Engineer: The target is the PaaX family transcriptional regulator C-terminal domain-containing protein from Micromonosporaceae.

Target sequence: MRTRLRWSGFGTLRPGVWISTHTDRAQDAEIVLREAGVFEDCQIFRSEYLTGGDPSVIVRQAWDLDDVEQEYEAFLSGFTRQPSNDPLVRSTRLVHAWRRLALLDPALPMELLPARWIGARATKLFRRQRANWLPTAAQEWERISSQAR

Starting binder: SIKELLEFPFHIMDLLEFLSEESRDRALDLIDENIEEIERADPGDFSEEDFLFSIVSAANAARSTSNPRMRARLERVKEVLQRRLAAARAAQ

Structure prediction before any mutation:
């Protein structure tokens, strides 16, 4: 249950209590809870943080940002370790890996993130690489499709 | 492979805006064929985790895309996977 909710960016405040910054992800949580057979025993709320305590404490309780950072590190290293020479394969792996991160990342405001948050660097790399490779991969896809006879 | 079968619609979604209109139409038709392949695949070849991740991913992508033709196909992918997961559980 906890692992599956983390796919949608939910953090754990305490046992049995999850939170997300993505209010549109309530539907994703519903899917997970229904497939686990426990939806009827759960309540889902929309709320606002108003005051009380230090927001950075809540972030550290709810999310393991080191785990998210490790996923970003793996993403960044994947471009240099064993790259494919095929631009279609490279762009496909790039976008697929990024989709997984976008679901996992809680997308916290910059004020609540650690200094030198790796997500910002990874986002810049992804955008640059997408702009460089995706159009070329699309041209390769169109070439292959026309040759498929 | 099973993983490639489940990932195909998302690969097309990512490339769609860079394709010509003719290629875009053909790509959407290929998603329809991919859905039929998912329906025919042996449920035992898919893990429950793979099904659930793909269902959540398709639902999220359907809400995010501005292309109604792509949205319709992502909704269909979600529905097919939900039926397949239910069938796999019933076979237990």
């Amino acid at each position: 249950m906890r692992t599956r909710l983390r796919w949608s960016g939910f953090g754990t405040l305490r046992p049995g209590v999850w939170i997300s910054t993505h209010t549109d992800r309530a539907q994703d949580a519903e899917i997970v809870l229904r497939e686990a057979g426990v939806f009827e025993d759960c309540q889902i709320f929309r709320s606002e943080y108003l005051t009380g305590g230090d927001p950075s404490v809540i972030v550290r309780q709810a999310w393991d940002l080191d785990d998210v950072e490790q996923e970003y590190e793996a993403f960044l290293s994947g471009f240099t370790r064993q790259p494919s020479n095929d631009p279609l394969v490279r762009s496909t792996r790039l976008v697929h890996a990024w989709r997984r991160l976008a679901l996992l990342d809680p997308a916290l405001p910059m004020e609540l993130l650690p200094a030198r948050w790796i997500g910002a660097r990874a986002t810049k790399l992804f955008r640059r690489q997408r702009a460089n490779w995706l159009p070329t991969a699309a041209q390769e896809w169109e070439r292959i499709s026309s040759q498929a006879r | 492979s099973i993983k490639e079968l489940l990932e195909f619609p998302f690969h097309i979604m990512d490339l769609l805006e860079f394709l010509s209109e003719e290629s875009r139409d053909r790509a959407l038709d290929l998603i329809d064929e991919n859905i039929e392949e998912i329906e025919r695949a042996d449920p035992g070849d898919f893990s429950e985790e793979d099904f659930l991740f793909s269902i959540v991913s398709a639902a999220n992508a359907a809400r995010s895309t501005s292309n109604p033709r792509m949205r319709a196909r992502l909704e269909r992918v979600k529905e097919v996977l939900q039926r397949r997961l239910a069938a796999a559980r019933a076979a237990q």

Analyst: Every structure and outcome here is a computed prediction, untested by experiment.

Engineer: Do binder mutations F10->Q in helix 1 and L19->I in the following loop weaken or strengthen association?

Analyst: Neither, by prediction. The binder has no reliable placement with or without them, so contacts tell us nothing. We keep the starting design as the parent sequence.

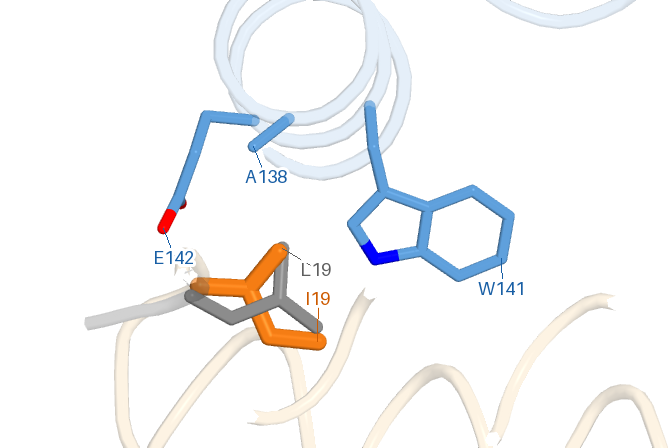
L19->I with target A138, W141 and E142; old side chains are gray, new ones orange and target residues blue. Dashes in these pictures mark polar contacts in a single prediction; some don't hold up in repeat predictions, and the text doesn't count them.

Engineer: With only F10->M, L19->I and helix 4's R89->G changed, would binding remain the same?

Analyst: Yes, it is predicted to stay similar. This mutant also finds no definite position.

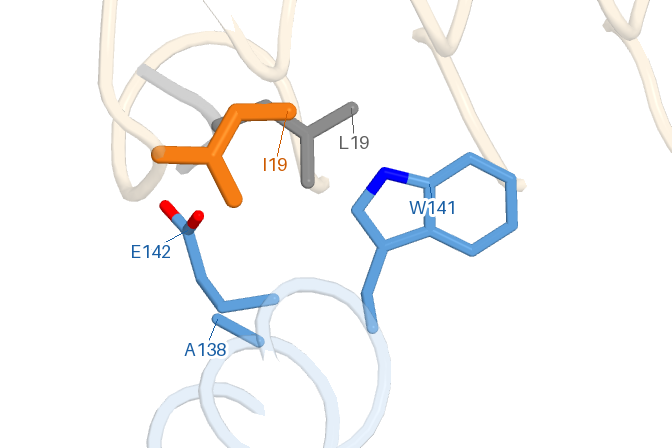
L19->I with target A138, W141 and E142.

Engineer: Does binding survive S20->N in the loop and S23->V in helix 2 intact?

Analyst: Predicted binding is essentially unchanged, though replacing these serines still leaves no trustworthy interface.

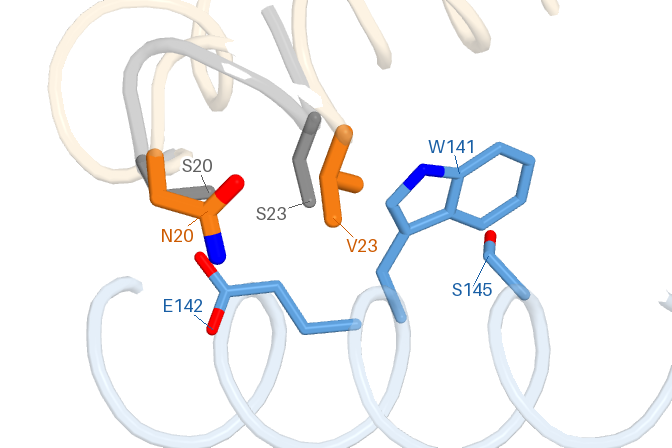
S20->N and S23->V with target W141, E142 and S145.

Engineer: With E49->H and F53->W in helix 3, would the binder hold on more firmly?

Analyst: No, less firmly, by prediction. Both side chains grow, but neither design docks convincingly, so the cause is unclear.

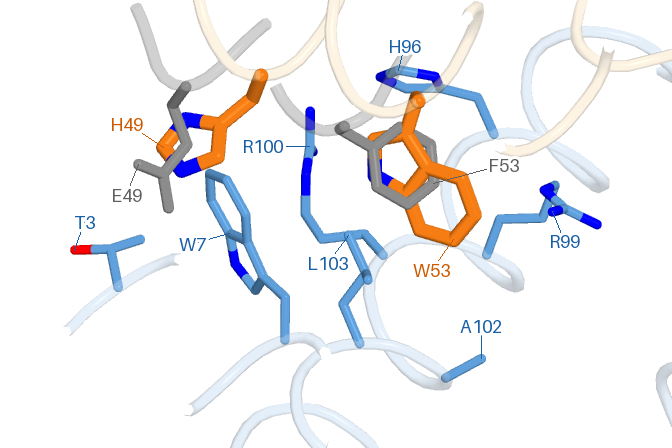
E49->H and F53->W with target W7, H96, R99, R100 and L103.

Engineer: Are S23->G and R89->Q deleterious to binding?

Analyst: No, they are predicted to be advantageous, and this mutant becomes the parent sequence. A credible pose appears, with G23 grazing target W141 and E142, and Q89 brushing target R4. Losing a positive charge near R4 might help, but such faint contacts explain little.

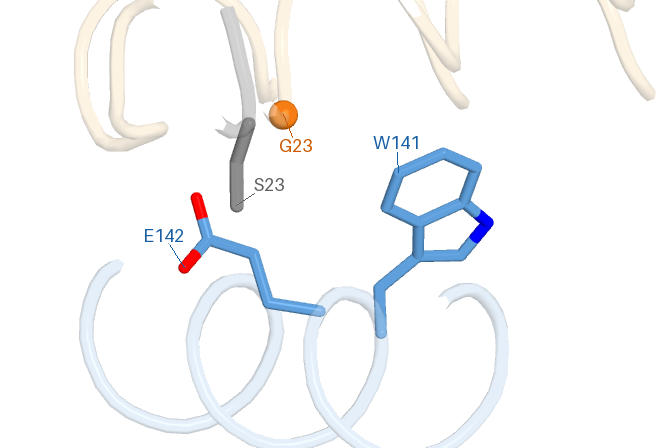
S23->G with target W141 and E142.

Engineer: Is E17->G in helix 1 with L19->K an upgrade?

Analyst: No, a predicted downgrade, and the pose becomes uncertain. E17 forms a salt bridge with target R130, while L19 rests against target A138, W141 and E142. Glycine may loosen the helix, and lysine puts charge into a partly nonpolar patch.

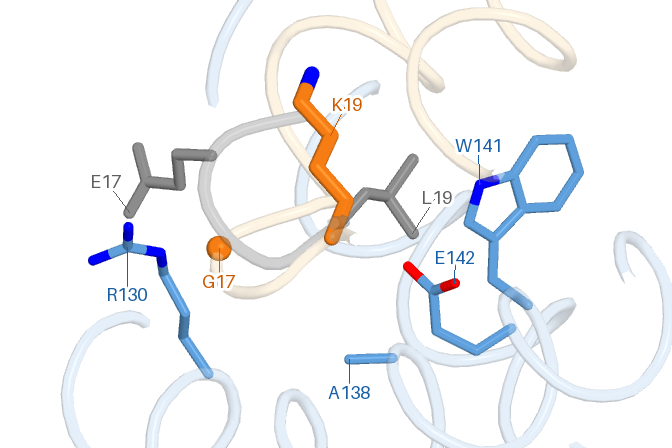
E17->G and L19->K with target R130, A138, W141 and E142.

Engineer: Do S20->Y and helix 2's A27->T weaken or strengthen association?

Analyst: They are predicted to weaken it, leaving no dependable pose. In the parent sequence, S20 hydrogen-bonds to target E142 and A27 sits against target W141. Larger side chains may crowd either spot.

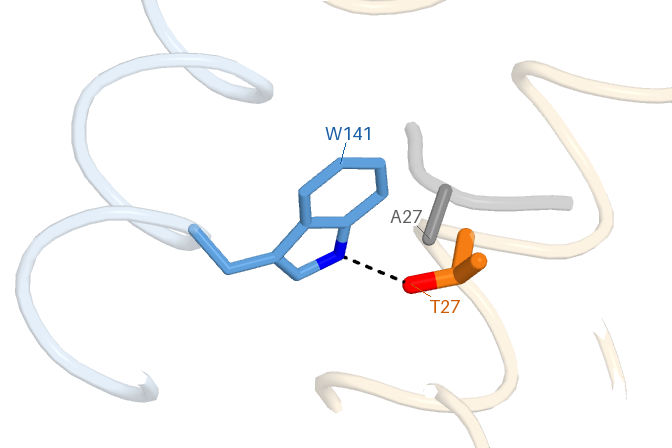
A27->T with target W141.

Engineer: With just L15->M in helix 1 and E49->P, would binding remain the same?

Analyst: No, it is expected to decrease, and the placement turns doubtful. L15 normally meets target L134 and A137, and E49 meets target W7. Methionine stays hydrophobic, whereas proline could distort helix 3, making it the likelier cause.

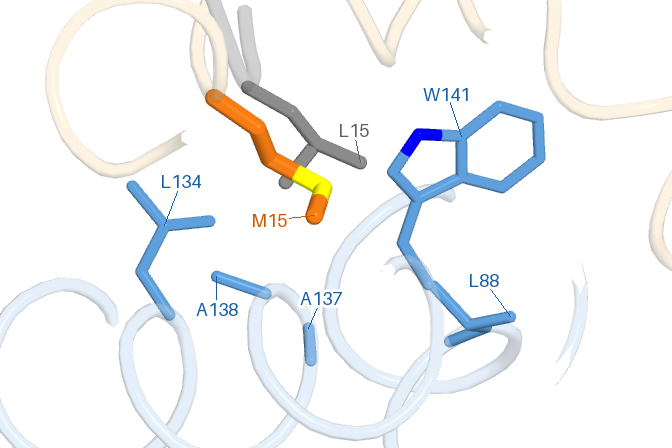
L15->M with target L134, A137, A138 and W141.

Engineer: Does binding survive E17->A, L19->Y and helix 2's L30->R intact?

Analyst: No, predicted binding weakens sharply, with no clear docking. Alanine cannot keep the bridge to target R130, and both leucines beside target W141 give way to longer, more polar residues that may fit poorly.

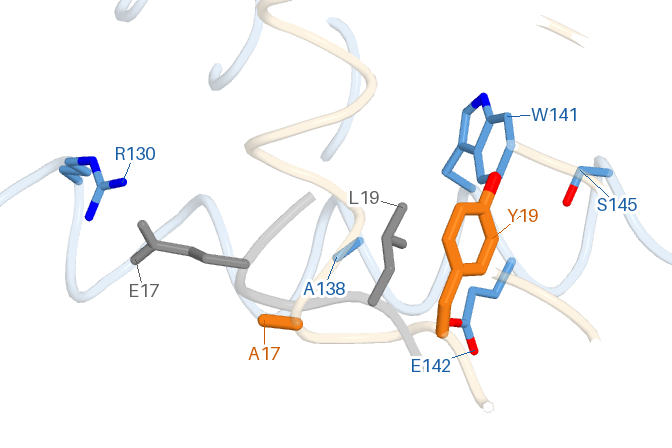
E17->A and L19->Y with target R130, A138, W141 and E142.

Engineer: Would L19->M and L30->E make the binder hold on more firmly?

Analyst: Yes, much more firmly in the prediction, so both carry forward. M19 keeps target W141 and E142 but leaves A138, and E30 still lies against W141. The pose shifts, and binder H11 now meets target L88 and hydrogen-bonds to target S91. Flexible methionine may ease that shift, but neither mutation can be credited separately.

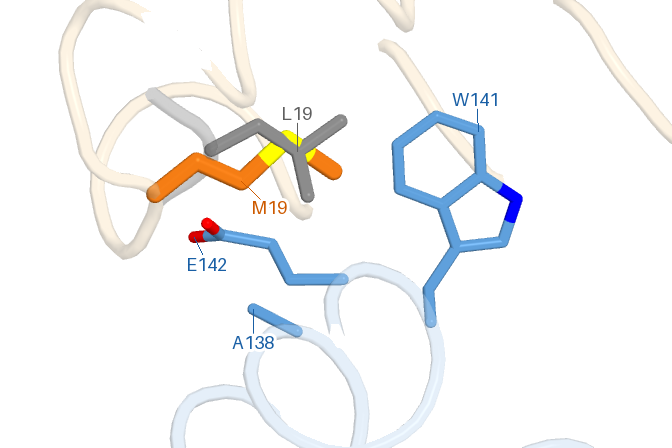
L19->M with target A138, W141 and E142.

Engineer: Are helix 1's F8->L and F53->I deleterious?

Analyst: Yes, the prediction says so. L8 loses the phenylalanine's contact with target W141. F53 lies against target W7 and L103, whereas I53 only skims target R100 and L103. Binder I12, E49 and L52 also lose contacts, although binder E7 gains a hydrogen bond to target H96. The smaller side chains probably cannot cover what the rings do.

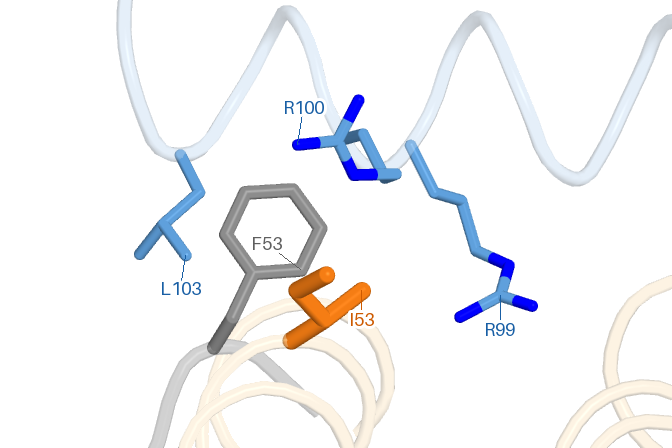
F53->I with target R99, R100 and L103.

Engineer: Is L15->M with helix 3's N60->Q an upgrade?

Analyst: No, a predicted sideways move, so the parent sequence stays. M15 trades target L134 for W141, keeping A137 and A138. The longer Q60 retains target L103 and adds a hydrogen bond to target D28, without net benefit.

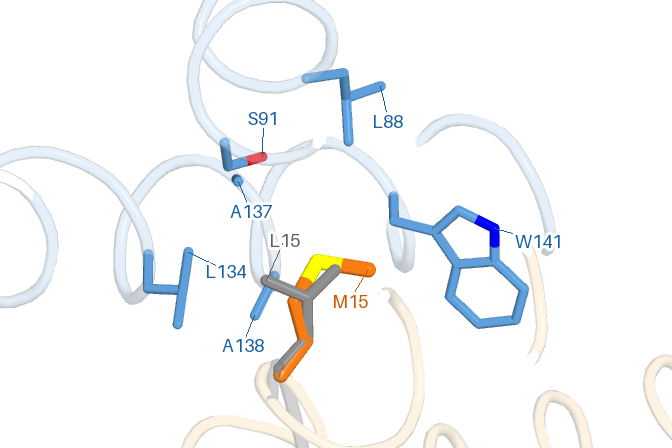
L15->M with target L134, A137, A138 and W141.

Engineer: Do E7->R and F18->M in helix 1, plus F53->L, weaken or strengthen association?

Analyst: They greatly weaken predicted association, and the pose becomes unreliable. E7 ordinarily engages target H96, F18 covers target R130, L134 and P135, and F53 meets target W7 and L103. Losing the rings could hurt, as could adding positive charge near an arginine-rich helix.

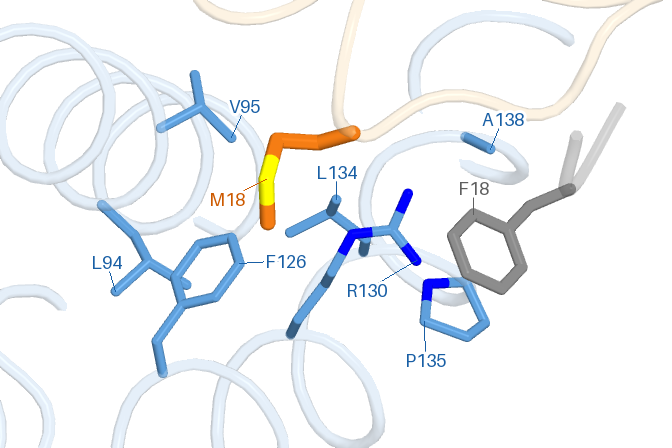
F18->M with target V95, R130, L134 and P135.

Engineer: If F18->N and helix 2's R26->Y were the only differences, would binding remain the same?

Analyst: No, it is predicted to fall steeply, with no settled placement. Small, polar asparagine seems a poor cover for target L134 and P135. R26 runs along target W141, S145 and S146, hydrogen-bonding to S145, which rigid tyrosine may not manage.

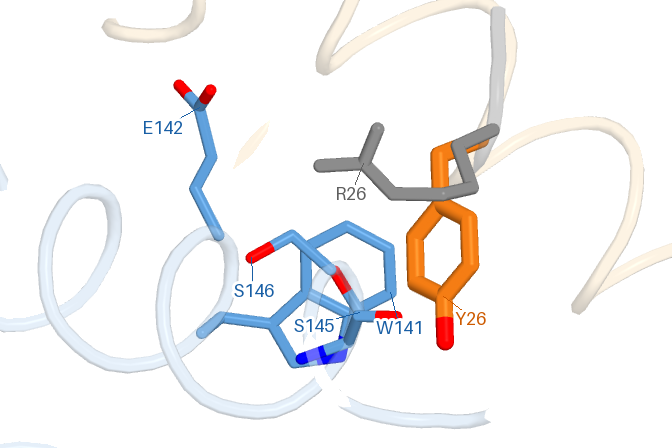
R26->Y with target W141, E142, S145 and S146.

Engineer: Does binding survive I12->L and D14->A in helix 1, with V56->E in helix 3, intact?

Analyst: Yes, and predicted binding improves, giving a new parent sequence. L12 keeps target W141. A14 keeps target V95 but gives up the aspartate's salt bridge to target R99, which binder E7 now makes. V56 touches target W7 and D28; E56 keeps W7, reaches L103 and forms a salt bridge with target R4.

These charge pairings plausibly help, though no mutation is isolated. Binder E17's bridge to target R130 disappears, so it seems dispensable.

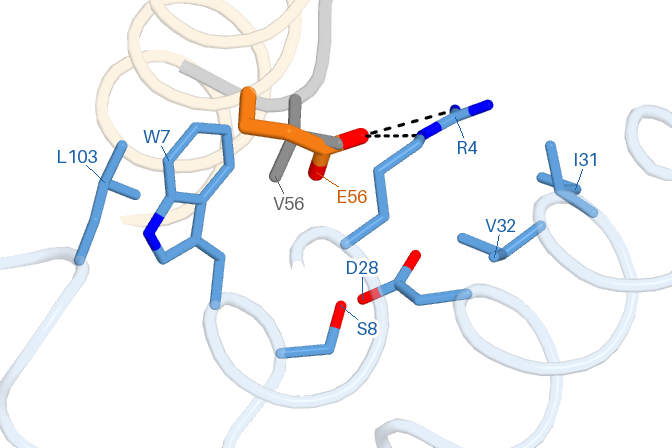
V56->E with target R4, W7, D28 and L103.

Engineer: Would H11->L in helix 1 and D29->E in helix 2 give a firmer hold?

Analyst: No, the modelled hold is about as firm, and we keep neither. L11 still touches target S91 and T92, but loses histidine's hydrogen bonds to them and its contact with target L88. Those bonds appear nonessential. Position 29 makes no lasting contact either way.

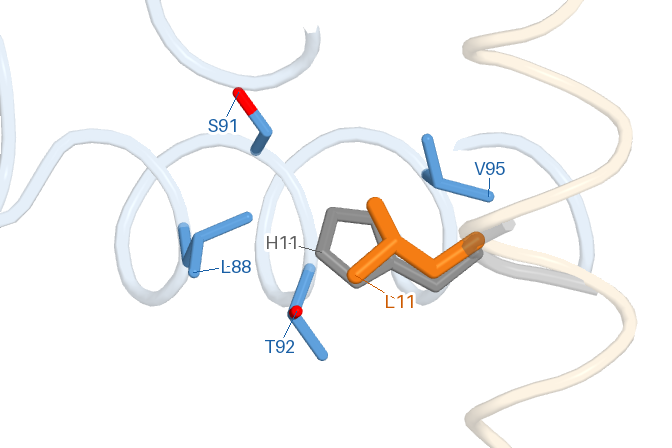
H11->L with target L88, S91, T92 and V95.

Engineer: Are E7->D and F10->V deleterious?

Analyst: Yes, by prediction. E7 hydrogen-bonds to target H96 and pairs with target R99, while D7 merely brushes H96. V10 still touches R99, as F10 does. Aspartate keeps the charge but probably lacks the reach, though valine, which suits helices poorly, may contribute.

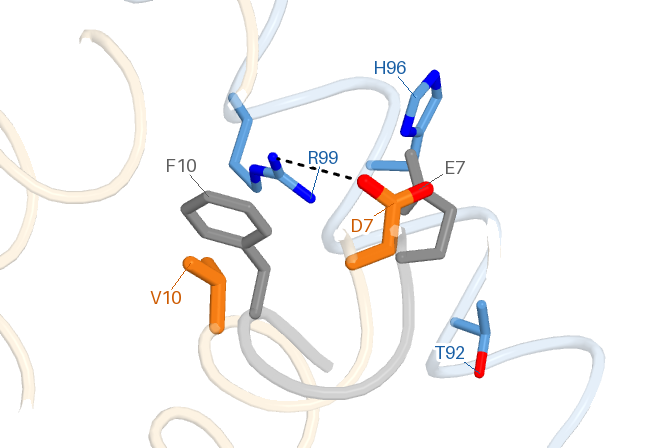
E7->D and F10->V with target T92, H96 and R99.

Engineer: Is H11->L with F53->M an upgrade?

Analyst: No, a predicted downgrade. L11 again loses histidine's hydrogen bonds. F53 nestles among target W7, H96, R99, R100 and L103, while M53 retains only R100. Since H11->L is tolerated alongside D29->E, the missing ring is the likelier cause.

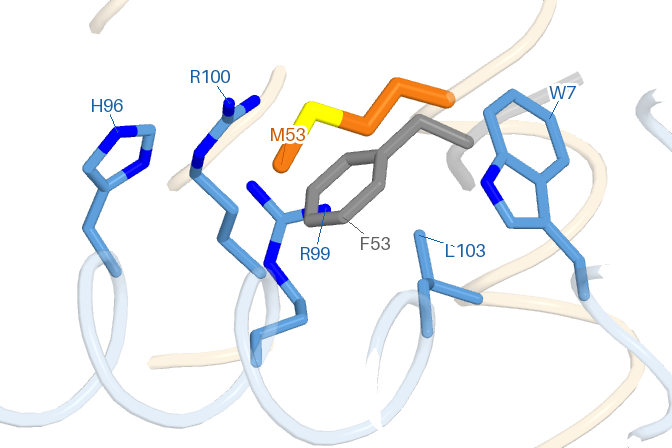
F53->M with target W7, H96, R99, R100 and L103.

Engineer: Which design is best overall?

Analyst: The one carrying I12->L, D14->A, L19->M, S23->G, L30->E, V56->E and R89->Q. It has a confidently modelled interface and is predicted to bind far better than the start.

Final binder: SIKELLEFPFHLMALLEFMSEEGRDRALDEIDENIEEIERADPGDFSEEDFLFSIESAANAARSTSNPRMRARLERVKEVLQRRLAAAQAAQ

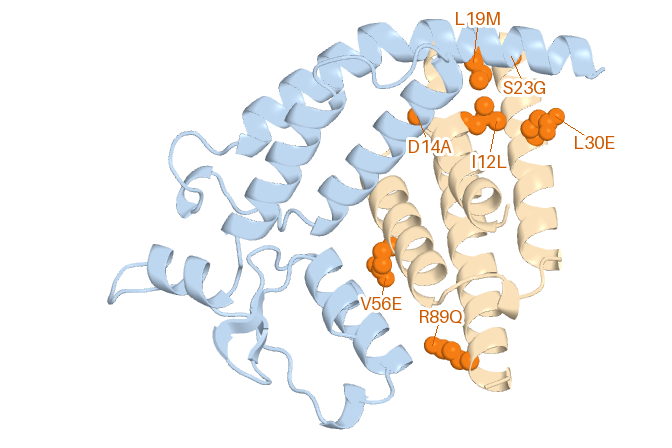
The final complex, with the target pale blue, the binder pale orange and side chains differing from the start as orange spheres.

Engineer: What does this target want from a binder?

Analyst: The predictions favor phenylalanine at binder 53, against target W7 and L103, and at binder 18, over target L134 and P135. Every replacement fares worse, though always alongside other mutations. Around target W141, they favor nonpolar L12, M19 and small A27, plus the long side chains of R26 and E30. Binder 15 takes leucine or methionine, and binder 11 histidine or leucine.

They also favor glutamates at binder 7 and 56, reaching target R99 and R4, with binder S20 and R26 bonding to target E142. The changes to avoid, judging from combined mutations, are removing those rings, shortening or reversing the charge of E7, enlarging S20 or A27, placing lysine or tyrosine at 19, and putting proline at 49.